Client: The target is a DUF1064 domain-containing protein: MKIGNVSAIVRNKYHNRRTKGFDSAKEWRRNKELETLQRVGEISELNRQVPFVLMPSYTISDETTKQGFRTVREIRYIADFTYRLKDGTRIIEDVKGMQTDVFKLKRKLLERKIALGVIEGEFRIY

The starting antibody Fv, with VH and VL each numbered sequentially, is: VH: EVQLQESGTELVKPGASVKISCKASGYTFTSYYMHWVKQRPEQGLEWIGYINPKSGFTKYNEKFKVKATLTADQSSSTAYMQLNSLTSEDSAVYFCKRVPPWDPSLDYWGQGTTLTVSS VL: DIELTQSPSSLSASLGGKVTITCKASQDIVELYGWYQHKPGKGPRLLIHYTSSLQPGIPSRFRGSGSGRDYSFSISNLEGGDIATYYCLQGRLPRTFGGGTKLEIK

Computed backbone of the complex, before any changes:
């Protein structure tokens, strides 16, 4: 049995390209910019496709199942990039051309966890 | 299997310095932050700070900024905490804990290092 | 710094009983980072995170609730294995713990 998202974080890389589109091209260009900034020392700790758990999985009683319970799947947000500025500020960055309703909901949940101090960082849309 | 092997019991004199170690195994050392927590029976638990072993970046509780210095050695997968100018107030159990920076609820704690500062 | 005032500092209860521990923050923290269990000789263990969410494998007889500045934690159907010290934690930097509650079962 896999433990939550820990294994998924380390090994579970979503395809960061699905179809040709503006978001994929913009994300690729942003990655090149960030790599250059890191090489010259303007940022550090650059990571790609970084998952954040917004709602962990949990078990709920359900007598309609054989075991009397069911698992509610976690909700996660995958940031395109994270990195640190020179002053130590951690940036959680998403490169979006279009903001869907699901993205807007996940953003609210993420920003709430940041405001609570549970997730360290500053969220930015590039 | 994740393991955090901390230093054993340390007995030191006031005014000295000590370096407590936390050797990690069973996971990629540079992918997780290492946090440190102080425990005294009457005062409970106090967060000291963390280090990102990959970059060396540290963040401290201001209360401990002068007292503690956090470092990490990637080649030995070991995090260190140096405590300076020891007094009896520094007598405590010190925990290291591994924390994923994107899901802090999945922390894993060492068993603690007991530090005794006696005059 | 955000202070967490945890009450009571110690408890004695019977097997099969129920206890409730409270944690009050010096300011609105919106949600509590969580509740830890600490047994001597072992590292602390997170039982409940984000006020009320049980960690995987933690039985539902452990419960958390609260909002704003006021949070509570309860254990029902007490077992001998619940003998421990319990701490609340808030997540803003610098992170701070409650003073702890020692639970004994007679």

Consultant: All structures and binding changes discussed here are computational predictions, not measurements.

Client: The first candidate combines VL Glu31→Phe in CDR-L1 with VL Arg92→Trp in CDR-L3. What happens?

Consultant: The starting Fv has no reliable placement on the target, so its contacts are unknown. The pair is expected to hurt binding. Two charges give way to aromatic rings without settling the pose, and their effects can't be separated.

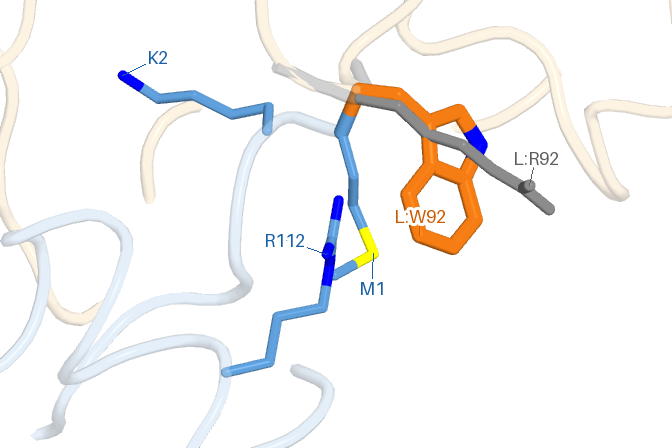
VL Arg92→Trp near target Met1, Lys2 and Arg112, with the old binder overlaid on the new pose (old side chain gray, new orange, target blue). Only one of the repeated predictions is pictured each time, with dashes for its possible hydrogen bonds; a bond that most other predictions lack is treated as absent in the text.

Client: What about VH Phe57→Ile, in CDR-H2?

Consultant: Compared with the parent sequence, still the starting Fv, it is expected to hurt. Isoleucine stays hydrophobic but is branched rather than flat, so the ring's shape may matter.

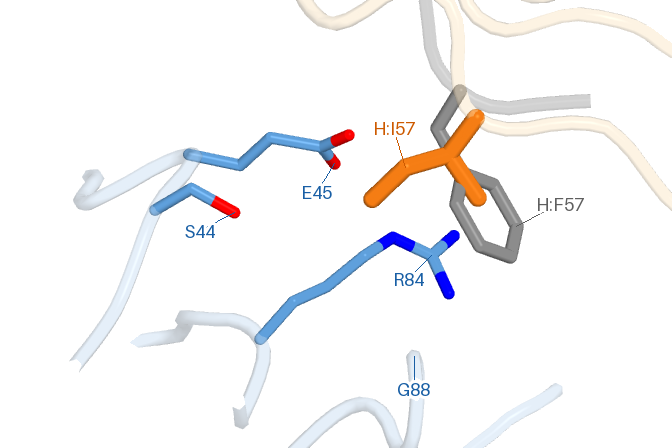
VH Phe57→Ile with target Ser44, Glu45, Arg84 and Gly88.

Client: And VL Arg92→Gln by itself?

Consultant: The prediction is that it hurts. Glutamine can still donate hydrogen bonds, which suggests that arginine's reach or charge counts here.

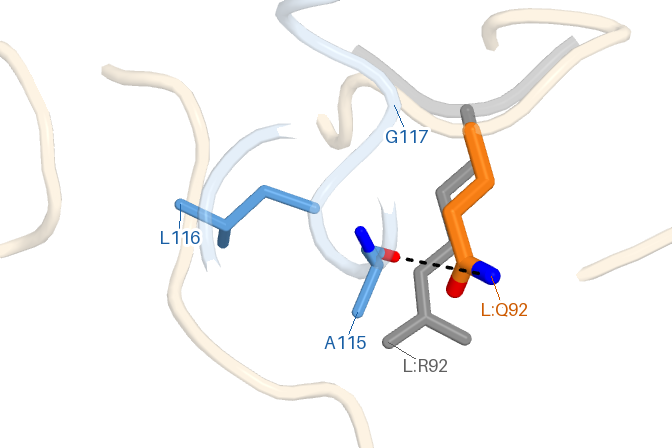
VL Arg92→Gln beside target Ala115, Leu116 and Gly117.

Client: How does VH Ser55→Glu, in CDR-H2, fare?

Consultant: It is expected to hurt. A small hydroxyl side chain becomes a longer acid, but with the pose unresolved I can't tell whether size or charge is responsible.

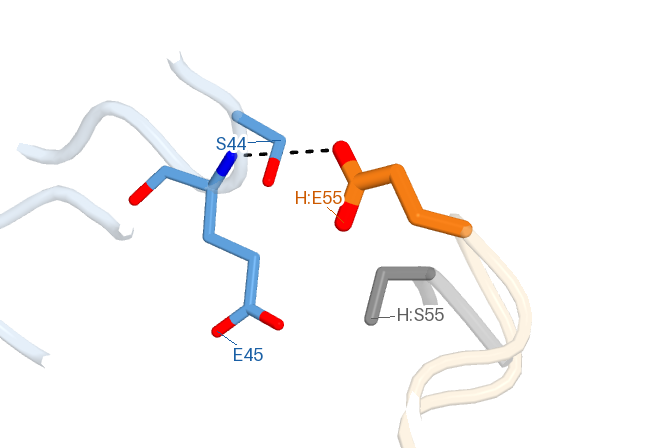
VH Ser55→Glu with target Ser44 and Glu45.

Client: What does VL Arg92→Phe do?

Consultant: It hurts predicted binding as well. Neither a neutral amide nor an aromatic ring stands in for arginine, perhaps because both lack its guanidinium group.

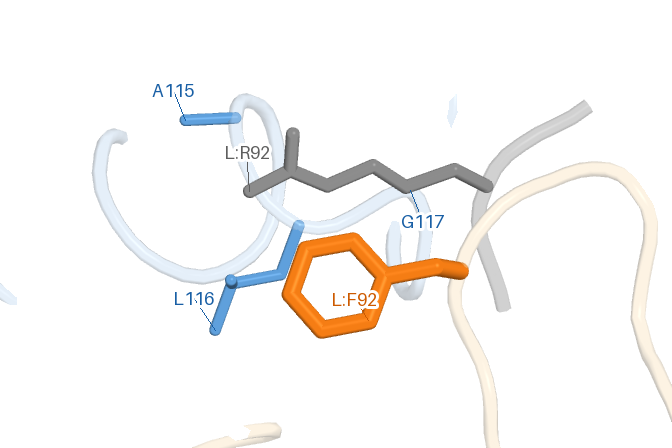
VL Arg92→Phe near target Ala115, Leu116 and Gly117.

Client: And VL Val30→Phe, in CDR-L1?

Consultant: Expect that to hurt. The hydrophobic side chain grows, but the Fv's placement remains uncertain, leaving no contacts to explain the result.

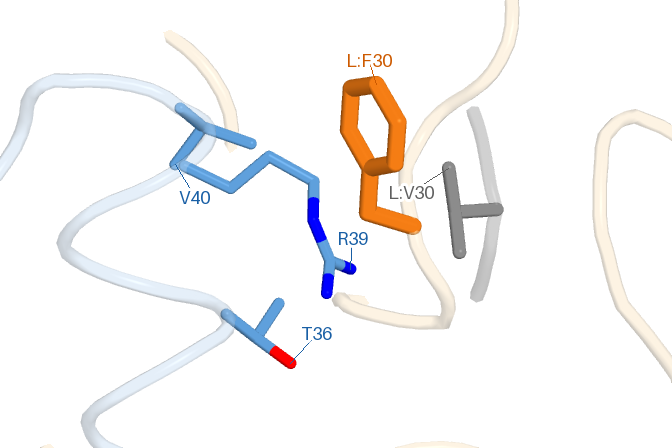
VL Val30→Phe with target Thr36, Arg39 and Val40, the old binder superimposed on the new pose.

Client: What about VH Asn52→Lys, in CDR-H2?

Consultant: This substitution is expected to hurt. A long, flexible cation may be a poor replacement for a compact amide, though there is no dependable structure to confirm that.

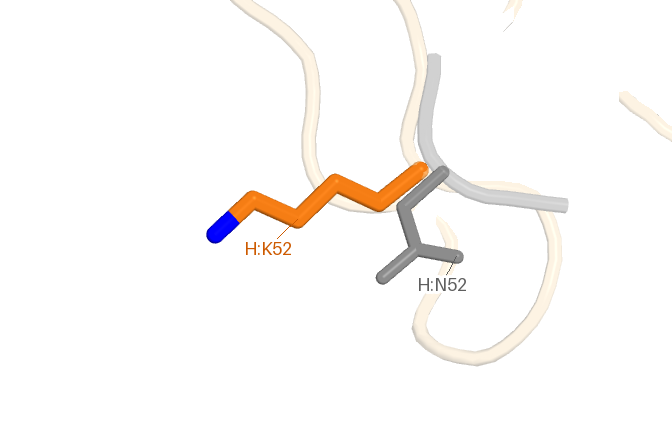
VH Asn52→Lys, the old binder overlaid on the new pose, with no target residue near enough to draw.

Client: Suppose VL Val30→Gly comes together with VL Arg92→Asn.

Consultant: Together they are expected to hurt, and the pose stays undefined. That fits the other losses of VL Arg92, but glycine also removes a side chain and may loosen CDR-L1, so either could contribute.

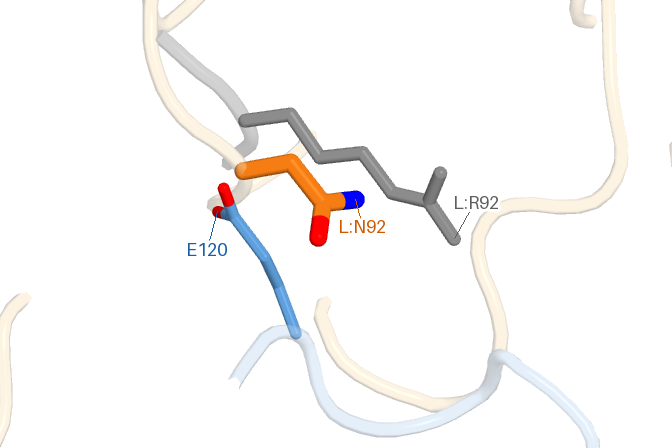
VL Arg92→Asn with target Glu120, the old binder superimposed on the new pose.

Client: How about VL Ser53→Arg, in CDR-L2?

Consultant: Adding this large, positive side chain is predicted to hurt. No trustworthy contacts show why, and the parent sequence remains the starting Fv.

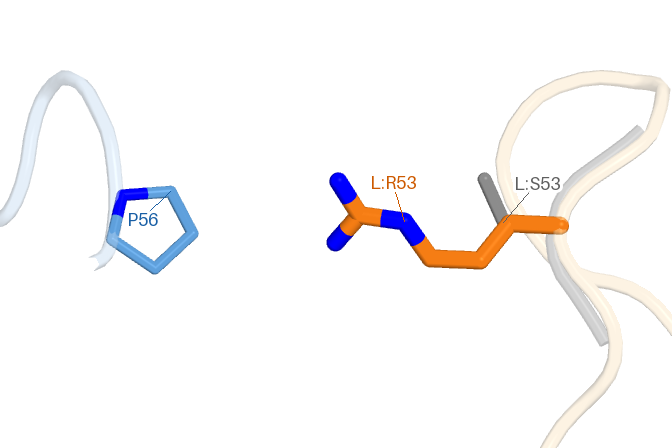
VL Ser53→Arg near target Pro56, the old binder overlaid on the new pose.

Client: What happens with VH Ser31→Asp and VH Tyr33→Trp, both in CDR-H1?

Consultant: Neither old residue has a known partner. The pair is expected to help greatly, and this candidate becomes the parent sequence. The Fv now adopts a defined pose, with VH Trp33 lying against target Arg90, while VH Asp31 makes no consistent contact. A broad indole ring is a good surface for arginine, so that is a plausible explanation, but the substitutions arrive together and neither can take sole credit.

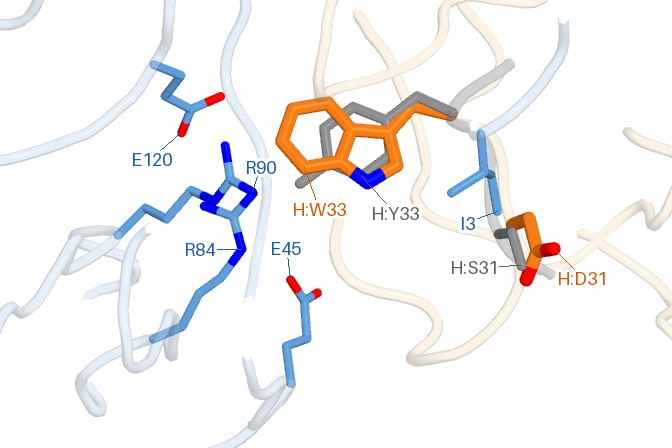
VH Tyr33→Trp and VH Ser31→Asp with target Ile3, Glu45, Arg84, Arg90 and Glu120.

Client: On that parent sequence, what does VL Ile29→Phe do?

Consultant: This CDR-L1 isoleucine only grazes target Leu116. Replacing it is expected to make little difference, so it isn't carried forward. The phenylalanine finds no lasting contact, although VL Tyr50 gains a hydrogen bond to target Lys113. VL position 29 seems too peripheral to matter much.

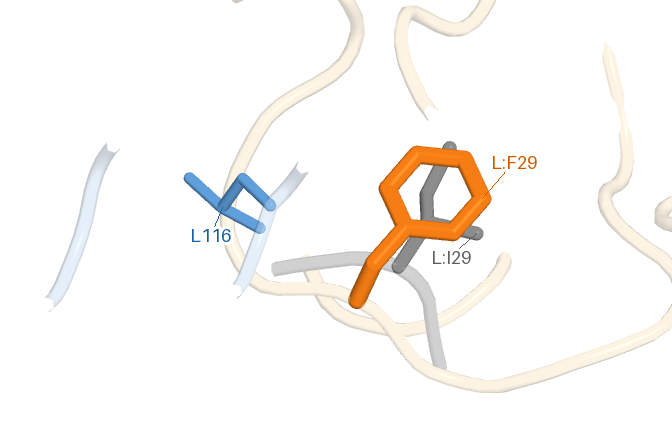
VL Ile29→Phe beside target Leu116.

Client: And VH Asn52→Leu?

Consultant: In the parent sequence, the asparagine rests against target Glu45 and hydrogen-bonds to it. Leucine is expected to hurt badly, and the Fv no longer has a reliable pose. It is similar in size but can't donate that bond. Since lysine also hurts in the starting Fv, the position probably needs a side chain that is both compact and polar.

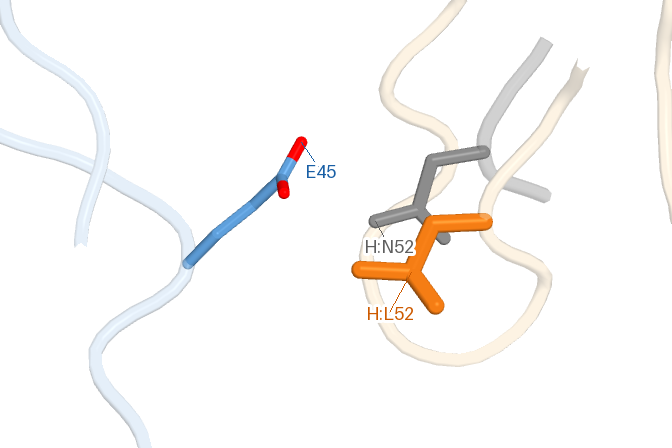
VH Asn52→Leu with target Glu45.

Client: What about VH Asp103→Gly, in CDR-H3?

Consultant: The aspartate sits against target Val53. Glycine is expected to help, and it joins the parent sequence. It only brushes target Val53, Val118 and Ile119, but the pose shifts. VH Trp102 now meets target Val53, the VH Pro101 backbone hydrogen-bonds to target Arg90, and VH Lys59 bonds to the backbone of target Gly88. Meanwhile, VL Val30 loses its contact with target Leu116. Removing a charge beside hydrophobic residues, and adding flexibility, probably lets the neighbours fit better.

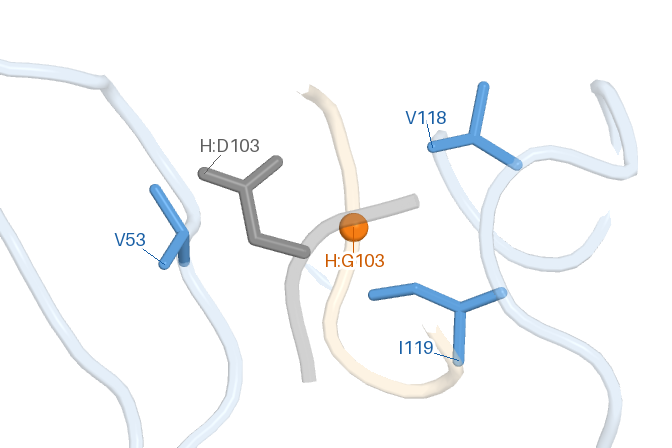
VH Asp103→Gly near target Val53, Val118 and Ile119.

Client: How does VL Tyr50→Glu, in CDR-L2, fare?

Consultant: The tyrosine leans on target Leu116 and Val118. The prediction is that glutamate helps, so it is carried forward. It keeps both contacts and also reaches target Lys113, forming a salt bridge. Its methylene groups apparently supply enough packing, while the carboxylate pairs with a charge at the edge of the hydrophobic patch.

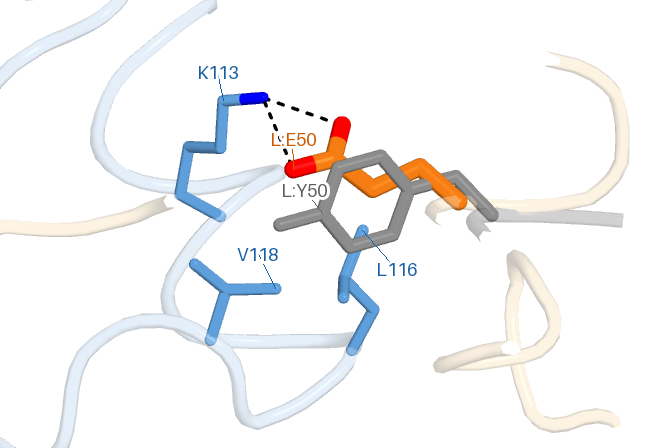
VL Tyr50→Glu with target Lys113, Leu116 and Val118.

Client: What if VH Trp33→Tyr and VH Gly103→Asp restore two starting residues?

Consultant: The tryptophan contacts target Arg90 and Glu120, and the glycine lightly touches target Val118 and Ile119. Reverting both is expected to hurt, so the parent sequence stands. VH Tyr33 hydrogen-bonds to target Arg84, VH Asp103 returns to target Val53, and VH Pro104 meets target Val118. However, VH Trp102 loses target Phe52 and Val53, and VH Pro101 loses its backbone bond to target Arg90. Those losses likely outweigh the gains. They largely mirror the earlier glycine result, so the share due to VH Trp33 remains unknown.

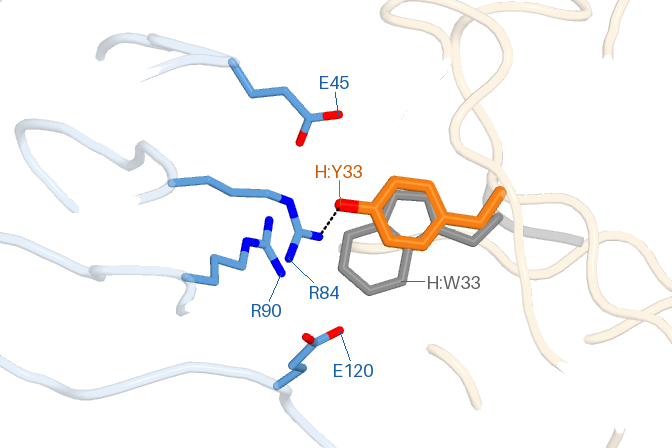
VH Trp33→Tyr with target Glu45, Arg84, Arg90 and Glu120.

Client: Which design is best overall?

Consultant: The one carrying VH Ser31→Asp, VH Tyr33→Trp, VH Asp103→Gly and VL Tyr50→Glu. Its interface is confidently modelled, and its predicted binding is far better than the starting Fv's. Its sequence is: VH: EVQLQESGTELVKPGASVKISCKASGYTFTDYWMHWVKQRPEQGLEWIGYINPKSGFTKYNEKFKVKATLTADQSSSTAYMQLNSLTSEDSAVYFCKRVPPWGPSLDYWGQGTTLTVSS VL: DIELTQSPSSLSASLGGKVTITCKASQDIVELYGWYQHKPGKGPRLLIHETSSLQPGIPSRFRGSGSGRDYSFSISNLEGGDIATYYCLQGRLPRTFGGGTKLEIK

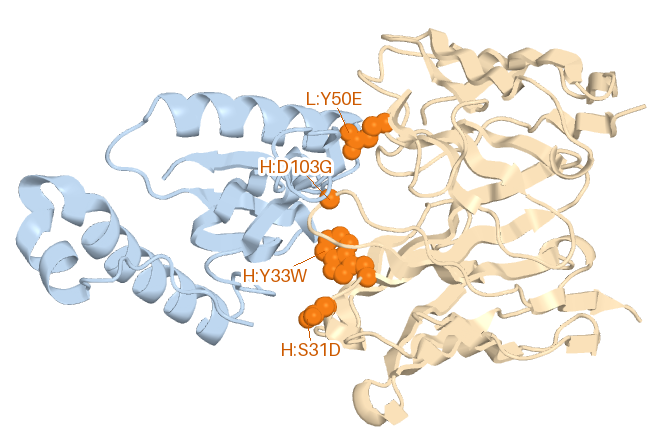
The final complex, with the target pale blue, the binder pale orange and side chains that differ from the start as orange spheres.

Client: So what does this target want from a binder?

Consultant: The predictions favor small hydrogen-bond donors facing target Glu45, namely VH Asn52 and Ser55, with the VH Phe57 ring alongside. In hindsight, glutamate at VH 55 may repel that acid. Target Glu120 takes a hydrogen bond from VH Tyr50 and a salt bridge from VH Lys59, while the large aromatic VH Trp33 covers both it and target Arg90. In CDR-H3, glycine at VH 103 appears to let VH Trp102 settle on target Phe52 and Val53 and pair backbones with the latter.

On the VL side, the favored design uses acids that can also pack. VL Glu50 pairs with target Lys113 and VL Glu31 with target Arg112, and both touch target Leu116. VL Arg92 and Arg95 provide long donors to the backbone of target Ala115 and Gly117, respectively.

The predictions argue against leucine or lysine at VH 52, glutamate at VH 55, isoleucine at VH 57, aspartate at VH 103, phenylalanine at VL 30, arginine at VL 53 and replacing VL Arg92, though most of those warnings come from the starting Fv with its uncertain pose. Overall, they favor keeping the polar anchors and placing charge where an opposite charge can meet it.